Mutating a nanobody against acyl carrier protein

Target, acyl carrier protein from Pseudomonadota: MSESDRLVPKLVSLLEDFTQDWDRDSEAPMTRDTKLLADLGFESIDIIQLLVAIEQDITHKKVPFDQLLMSKGRYVDDLSIGQIADFLAQHTA

Starting nanobody: DVQLVESGGGLVQPGGSLRLSCAASESISDIEFLAWYRQGPGEQRELVAVIFQGGLSLYADSVKGRFTISRDNAKNMVYLLMSNLRPEDTAVYYCNRIDGGPWGQGTQVTVSS

Backbone model:
């Protein structure tokens, strides 16, 4: 089981708390393929509060999230839980 | 402790512009996320714009294309340039770091016809 795979349940738990008051289908399970904007109804700016929560609750240290949010000088269109987990696994020891 | 003091609000007509300022008591160079929030009448405070330590800026959909956040680390200032203002932008605007800190008094922006 990869470190990324171990991170997915932690991210799901955090996202369930983060979105508990949102107008979404809570019966649909969150998976590695679940996208923040398309599936969970995030605005782009909501991502920042999530990133702070990840640093506080999961990594317990700063992570270079500007690298996650930008690819080759362009803002990414969306992020999946799996993409976040893979990124965290690469930047945490 | 970084204290952040907002200024520059006022009464403007729809379509007008304002620049809000946020003066920090200490260096902001190492603060990862600096932000502007706003709170309209009877509403909860909402995040409007954020600027990363590295200069990346993100905006709420409601203000994208009209507002610009910037930071001047040499002067310990954060700015919000607001253009094409609408009545729904009427709010008290606050500057803070995203990971917490005491809220200032804010600066009132009123957009009225």
């Amino acid at each position: 089981m990869s470190e990324s795979d171990r991170l997915v349940p932690k991210l799901v738990s955090l996202l369930e708390d983060f979105t508990q008051d949102w107008d979404r289908d809570s019966e649909a399970p969150m998976t590695r393929d679940t996208k923040l904007l398309a599936d969970l109804g995030f605005e782009s700016i909501d991502i920042i509060q999530l990133l702070v929560a990840i640093e506080q609750d999961i990594t317990h240290k700063k992570v270079p999230f500007d690298q996650l949010l930008m690819s080759k000088g362009r803002y990414v269109d969306d992020l999946s839980i799996g993409q976040i987990a893979d990124f965290l696994a690469q930047h945490t020891a | 402790d970084v204290q952040l003091v907002e200024s520059g609000g006022g009464l403007v007509q729809p379509g007008g512009s304002l620049r809000l300022s946020c003066a920090a008591s200490e260096s902001i160079s190492d603060i990862e996320f600096l932000a502007w929030y706003r709170q309209g009448p009877g509403e909860q405070r909402e995040l409007v714009a954020v600027i990363f330590q590295g200069g990346l800026s993100l905006y709420a959909d409601s203000v994208k294309g009209r507002f610009t956040i910037s930071r001047d680390n040499a002067k310990n200032m954060v700015y919000l340039l607001m253009s094409n203002l609408r009545p729904e932008d009427t709010a008290v605007y606050y500057c803070n770091r995203i990971d917490g800190g005491p809220w200032g008094q804010g600066t009132q922006v009123t957009v009225s016809s």

The site centred on a helical, hydrophobic patch of target Ile45, Ile48, Val52 and Leu69, flanked by target Met70 and Tyr75 and by the charged Glu43, Glu55, Lys62 and Asp66. The nanobody covered it with all three CDR loops and some framework.

Each chain is numbered sequentially, without an antibody scheme, and residues belong to the binder unless marked as the target's. Nothing here was measured; all structures and outcomes are predictions. Each candidate was made from, and compared with, the best design so far, called the reference.

1. Leu56Trp, in CDR2, left predicted target engagement comparable to the reference, the starting design. Leucine had rested against target Leu69 and Met70, whereas tryptophan found no stable partner. New contacts, from Leu47 to target Gln49 and Leu58 to target Ser44, may have compensated. The mutation was not kept.

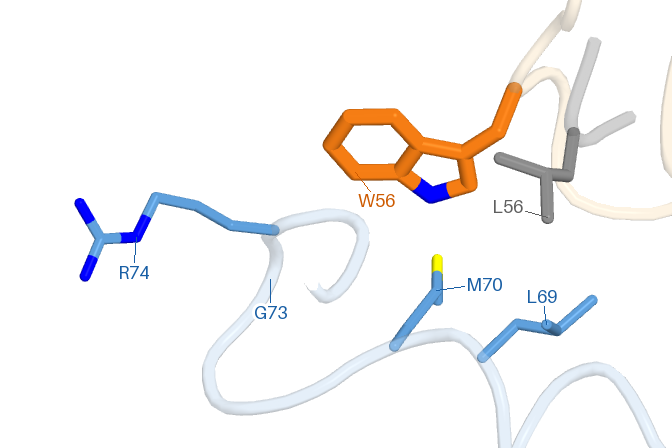
Leu56Trp beside target Leu69 and Met70, with the old side chain gray, the new one orange and target residues blue. These views use one predicted model apiece and draw its polar contacts as dashes; the text follows the consensus of the predictions, so the two can differ.

2. For Leu56Gln, the model gave essentially unaltered binding. Glutamine held target Met70 but not Leu69. The same two new contacts appeared elsewhere, while Phe33 left target Val52 and Glu32 neared the like charge of target Asp66. The reference stood.

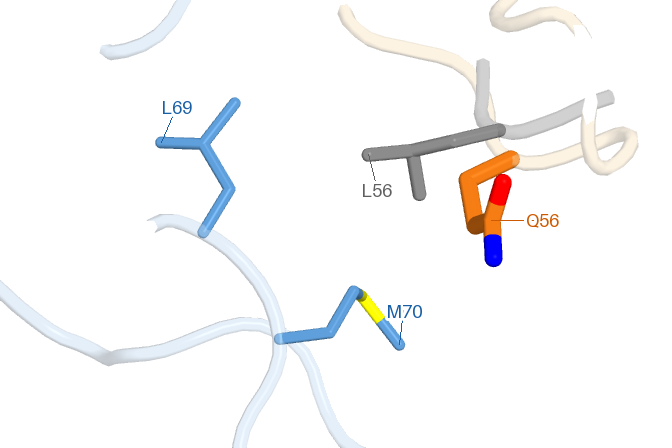
Leu56Gln with target Leu69 and Met70.

3. The CDR2 variant Leu58Glu showed no real change in predicted affinity. Glutamate retained leucine's contacts with target Ile48 and Tyr75 and hydrogen-bonded to target Ser44. Val50, Leu56 and Ile98 each lost some hydrophobic contact, perhaps cancelling that gain, and the mutation was dropped.

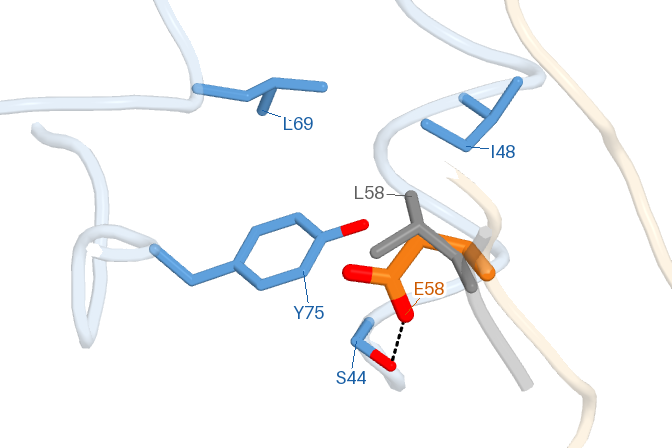
Leu58Glu with target Ser44, Ile48 and Tyr75.

4. Together, Leu58Trp and Asp99Trp were predicted to be detrimental to binding. Leu58 had lain against target Ile48 and Tyr75, while Asp99 in CDR3 only grazed target Val52. The mutant could not be placed reliably on the target and was discarded. Crowding is plausible, but neither tryptophan can be blamed alone.

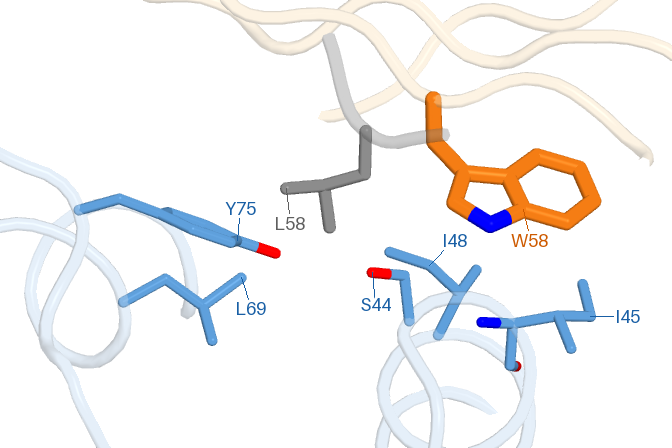
Leu58Trp with target Ser44, Ile45, Ile48 and Tyr75.

5. Val50Ile, in CDR2, reduced predicted engagement and was rejected. Valine had sat against target Ile45 and Ile48, and no dependable bound arrangement emerged for isoleucine. Its extra methylene may have been hard to accommodate there.

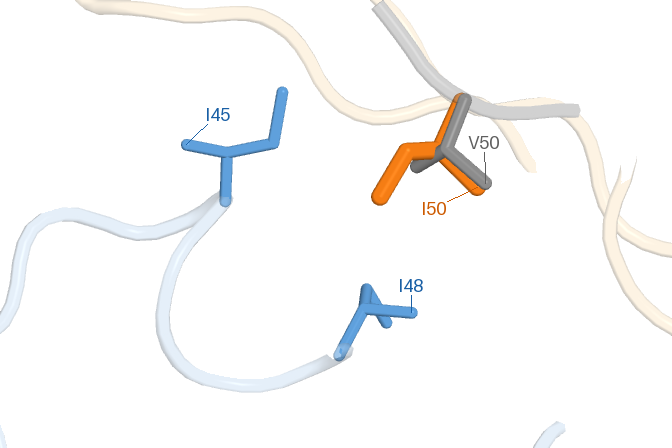
Val50Ile with target Ile45 and Ile48.

6. Modelling Tyr59His, also in CDR2, returned much the same binding. Both rings merely brushed target Ile45, suggesting that this side chain contributed little. Tyrosine was retained.

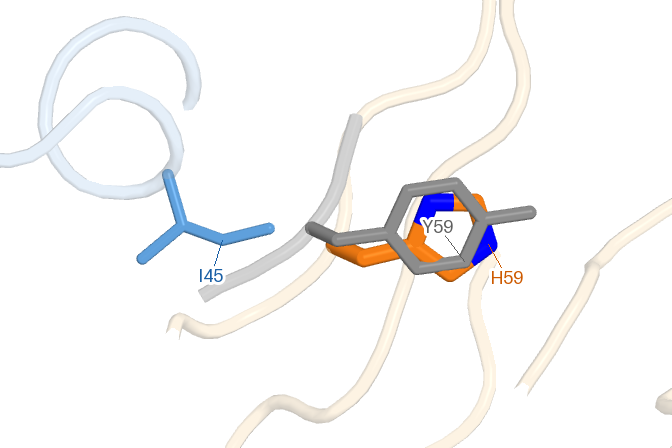
Tyr59His with target Ile45.

7. Glu32Thr with Tyr59Arg brought a predicted loss in affinity. Glu32, in CDR1, had touched target Lys62 while lying near the like-charged target Glu55, and Tyr59 had been peripheral. Relieving a repulsion can help, but this pair gave no trustworthy complex, so the cause remained unresolved. Neither mutation was kept.

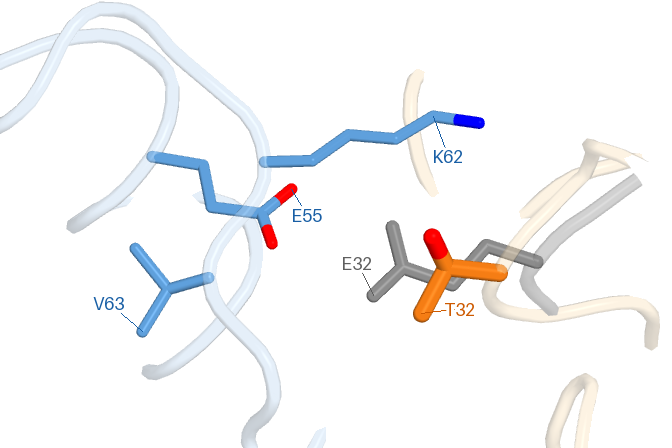
Glu32Thr with target Glu55, Lys62 and Val63.

8. Applied together in CDR2, Phe52Met and Gln53Glu were predicted to benefit binding. Phenylalanine had contacted target Ile48, Asp66 and Leu69; the more flexible methionine kept the last two and reached target Phe65 instead of Ile48. Glutamine had lacked a consistent partner, whereas glutamate formed a salt bridge with target Lys62. Either mutation could explain the gain, and both entered the new reference.

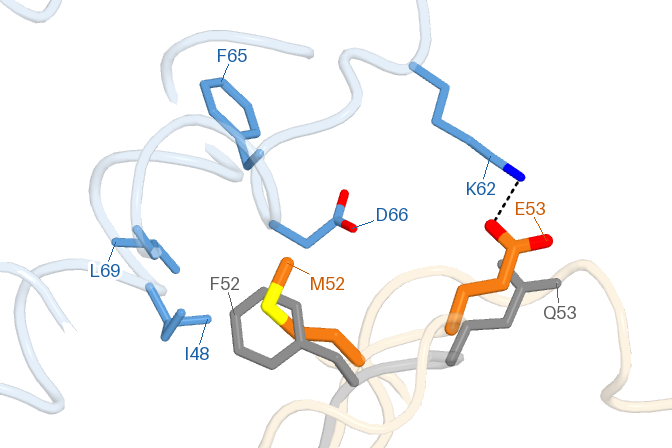
Phe52Met and Gln53Glu with target Ile48, Lys62, Phe65, Asp66 and Leu69.

9. Ile98Val, in CDR3, improved predicted engagement and was carried forward. Valine is one carbon smaller but met the same target residues, Ile48 and Val52. An easier fit is possible, although the contacts do not explain the gain.

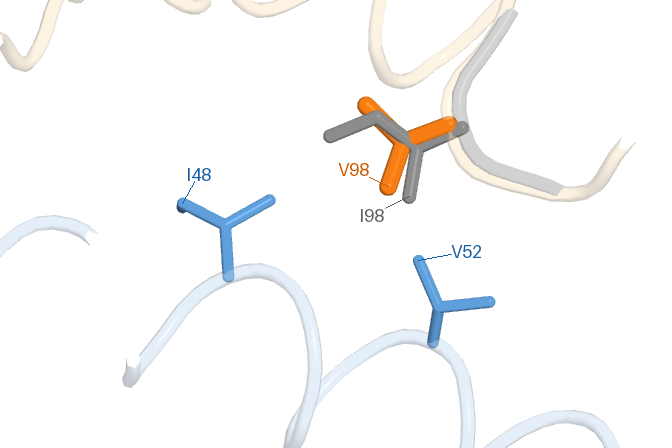
Ile98Val with target Ile48 and Val52.

10. For Asp30Gly, in CDR1, the model indicated impaired binding. The backbone hydrogen bond to target Lys62 survived, so no lost contact accounts for this. Glycine may have loosened the loop, making it costlier to order on binding. Aspartate stayed.

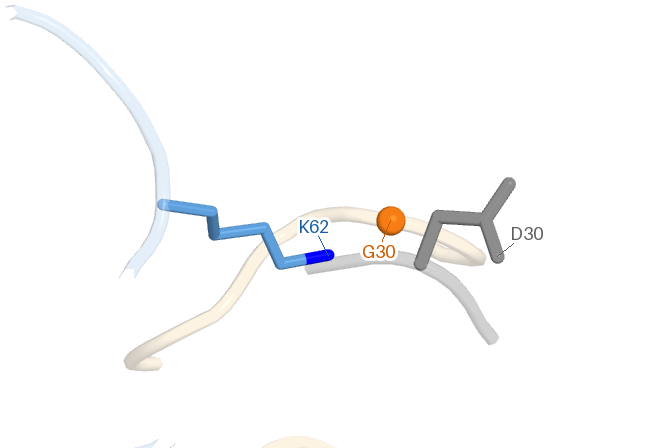
Asp30Gly with target Lys62.

11. Val50Ile, retried on the updated reference, caused a large loss in predicted affinity. Isoleucine still touched target Ile45 and Ile48, but Val98 lost its hold on the latter. The bulkier branched side chain may have disturbed neighbouring packing, and it was again rejected.

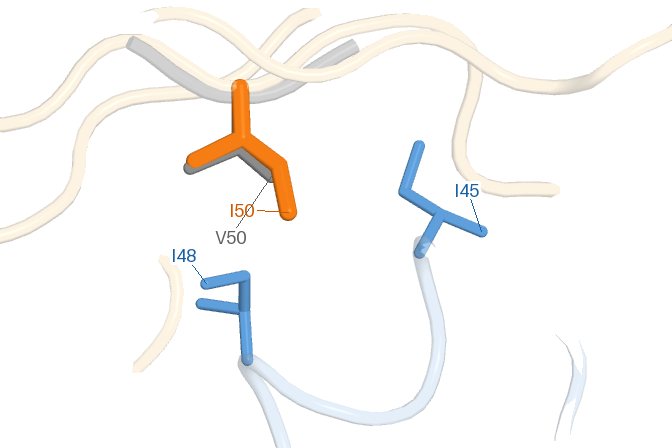
Val50Ile beside target Ile45 and Ile48.

12. In this binder, Leu56Ile was predicted to be neutral. Leucine by now contacted target Asp66, Leu69, Met70 and Tyr75, and its isomer preserved all but Leu69. Similar size and hydrophobicity apparently sufficed, and the reference was unchanged.

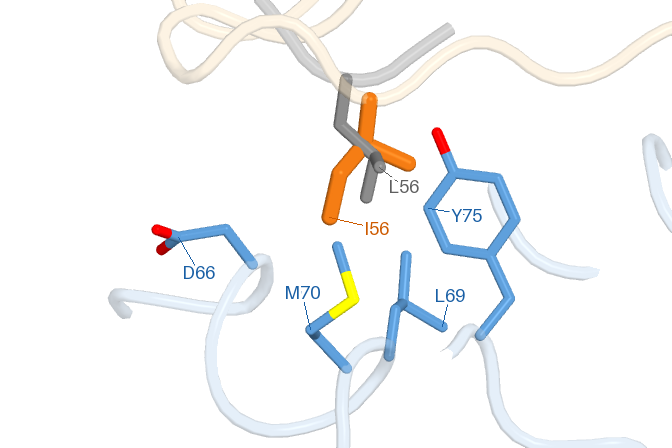
Leu56Ile with target Asp66, Leu69, Met70 and Tyr75.

13. Val50Asn with Tyr59Gly gave predicted engagement comparable to the reference. Asparagine stayed against target Ile45 and Ile48 and added hydrogen bonds to the target's Ile45 backbone and to its Gln49, while position 59 remained marginal. Elsewhere, Leu56 exchanged contact with target Leu69 and Met70 for a backbone hydrogen bond to target Tyr75, and Asp30 lost its bond to target Lys62. Gains and losses seemingly balanced, and the pair was not adopted.

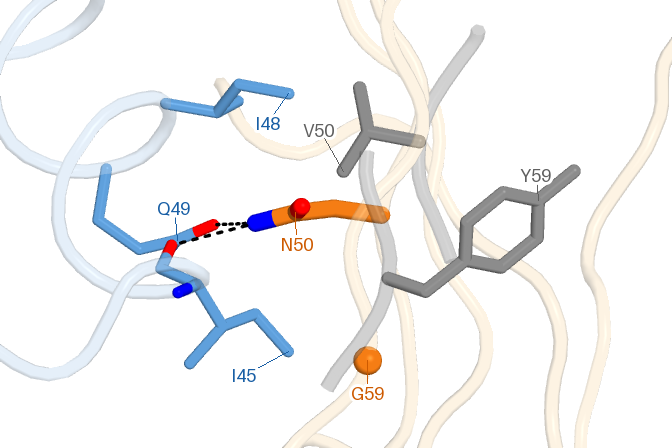
Val50Asn and Tyr59Gly with target Ile45, Ile48 and Gln49.

14. With Glu53Arg, modelled binding was severely impaired. Reversing the charge removed the salt bridge to target Lys62 and left arginine without a lasting contact. Asp30 and Glu32 also let go of that lysine, and the positive Arg97 now lay close to it. This pointed to a real role for Glu53, which was retained.

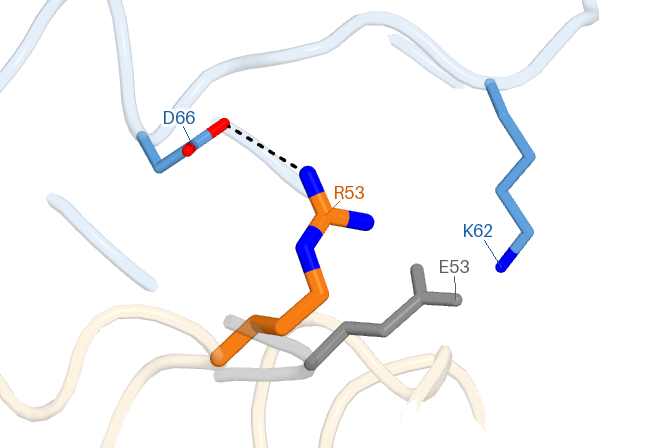
Glu53Arg with target Lys62 and Asp66.

15. Leu56Trp, repeated on the current reference, produced a large drop in predicted affinity and was discarded. Of leucine's partners, tryptophan kept only target Met70. Met52 also came away from target Phe65 and Asp66, and Ser57 lost its backbone hydrogen bond to target Tyr75. The same mutation had been neutral in the starting design, so CDR2 may since have become more closely seated and less tolerant of bulk.

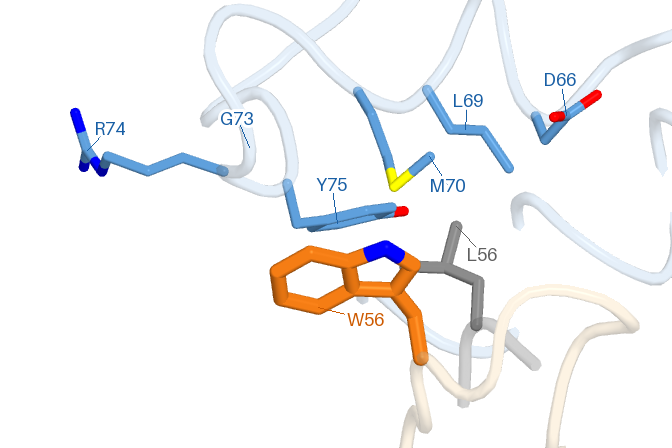
Leu56Trp with target Asp66, Leu69, Met70 and Tyr75.

16. Leu58Val was predicted to be beneficial and became part of the reference. Leucine had been touching target Ser44 and Ile48; valine kept both and added target Ile45. A shorter side chain, branching nearer the backbone, probably fitted this helical surface more snugly.

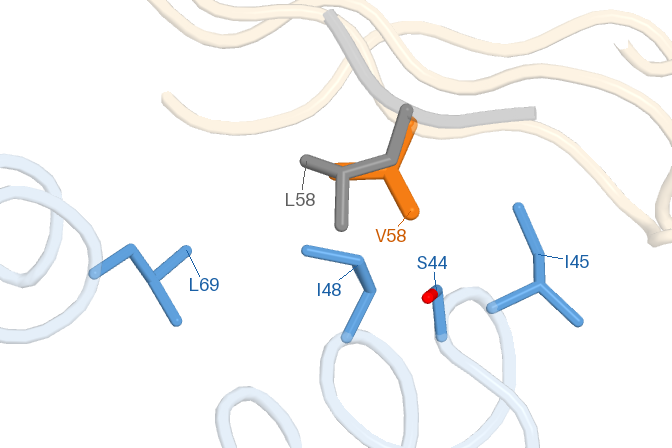
Leu58Val with target Ser44, Ile45 and Ile48.

17. Asp30Leu with Ser57Phe made no appreciable change to predicted affinity, and neither was kept. Their backbone hydrogen bonds, to target Lys62 and Tyr75 respectively, persisted, as such bonds can with very different side chains. This hinted that the earlier glycine penalty at position 30 reflected flexibility more than lost charge.

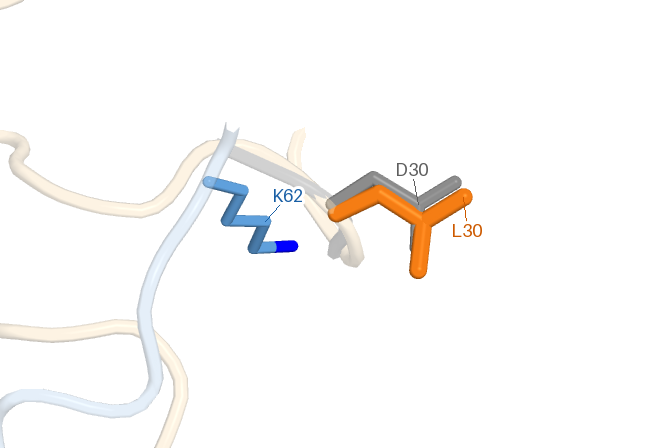
Asp30Leu with target Lys62.

18. Phe33Met, in CDR1, sharply reduced predicted engagement. The ring had pressed against target Ile48 and Val52, which methionine scarcely reached. Glu32, Val50 and Met52 also lost contact with target Lys62, Ile45 and Phe65, respectively. The broad, rigid ring probably seated the surrounding interface, and it was retained.

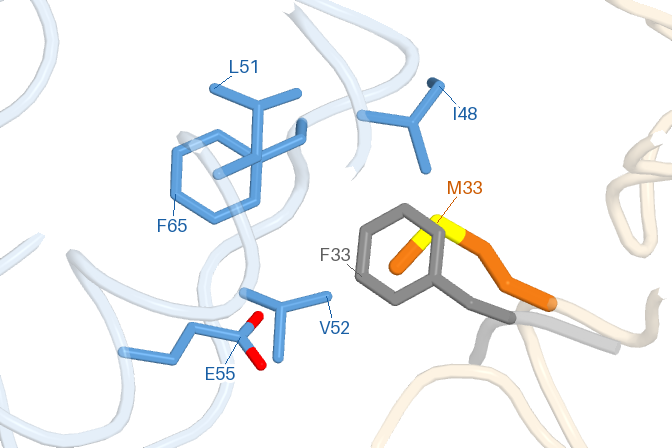
Phe33Met with target Ile48, Val52 and Phe65.

The best design combined Phe52Met, Gln53Glu, Leu58Val and Ile98Val. It had a confidently modelled interface and was predicted to bind far better than the starting nanobody.

Final sequence: DVQLVESGGGLVQPGGSLRLSCAASESISDIEFLAWYRQGPGEQRELVAVIMEGGLSVYADSVKGRFTISRDNAKNMVYLLMSNLRPEDTAVYYCNRVDGGPWGQGTQVTVSS

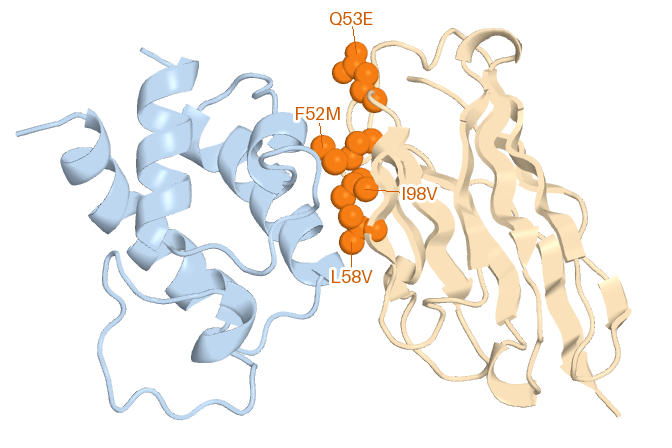
The final complex, with the target pale blue, the binder pale orange and the mutated side chains as orange spheres.

Overall, the predictions favored closely fitted hydrophobic side chains over target Ile45, Ile48 and Val52: an aromatic Phe33, supported by compact valines at binder positions 50, 58 and 98. Polar residues that found hydrogen bonds at 50 or 58 were tolerated without an advantage. Beside this core, the predictions favored Met52 against target Phe65, Asp66 and Leu69, together with an acidic Glu53 facing target Lys62. Leucine or isoleucine suited position 56, against target Met70 and Tyr75, while positions 30 and 57 contributed through backbone hydrogen bonds.

The models argued against isoleucine at 50, methionine at 33, arginine at 53, glycine at 30 and, once the surrounding interface had changed, tryptophan at 56. Leu58Trp with Asp99Trp and Glu32Thr with Tyr59Arg were also disfavored, although they were assessed only as pairs.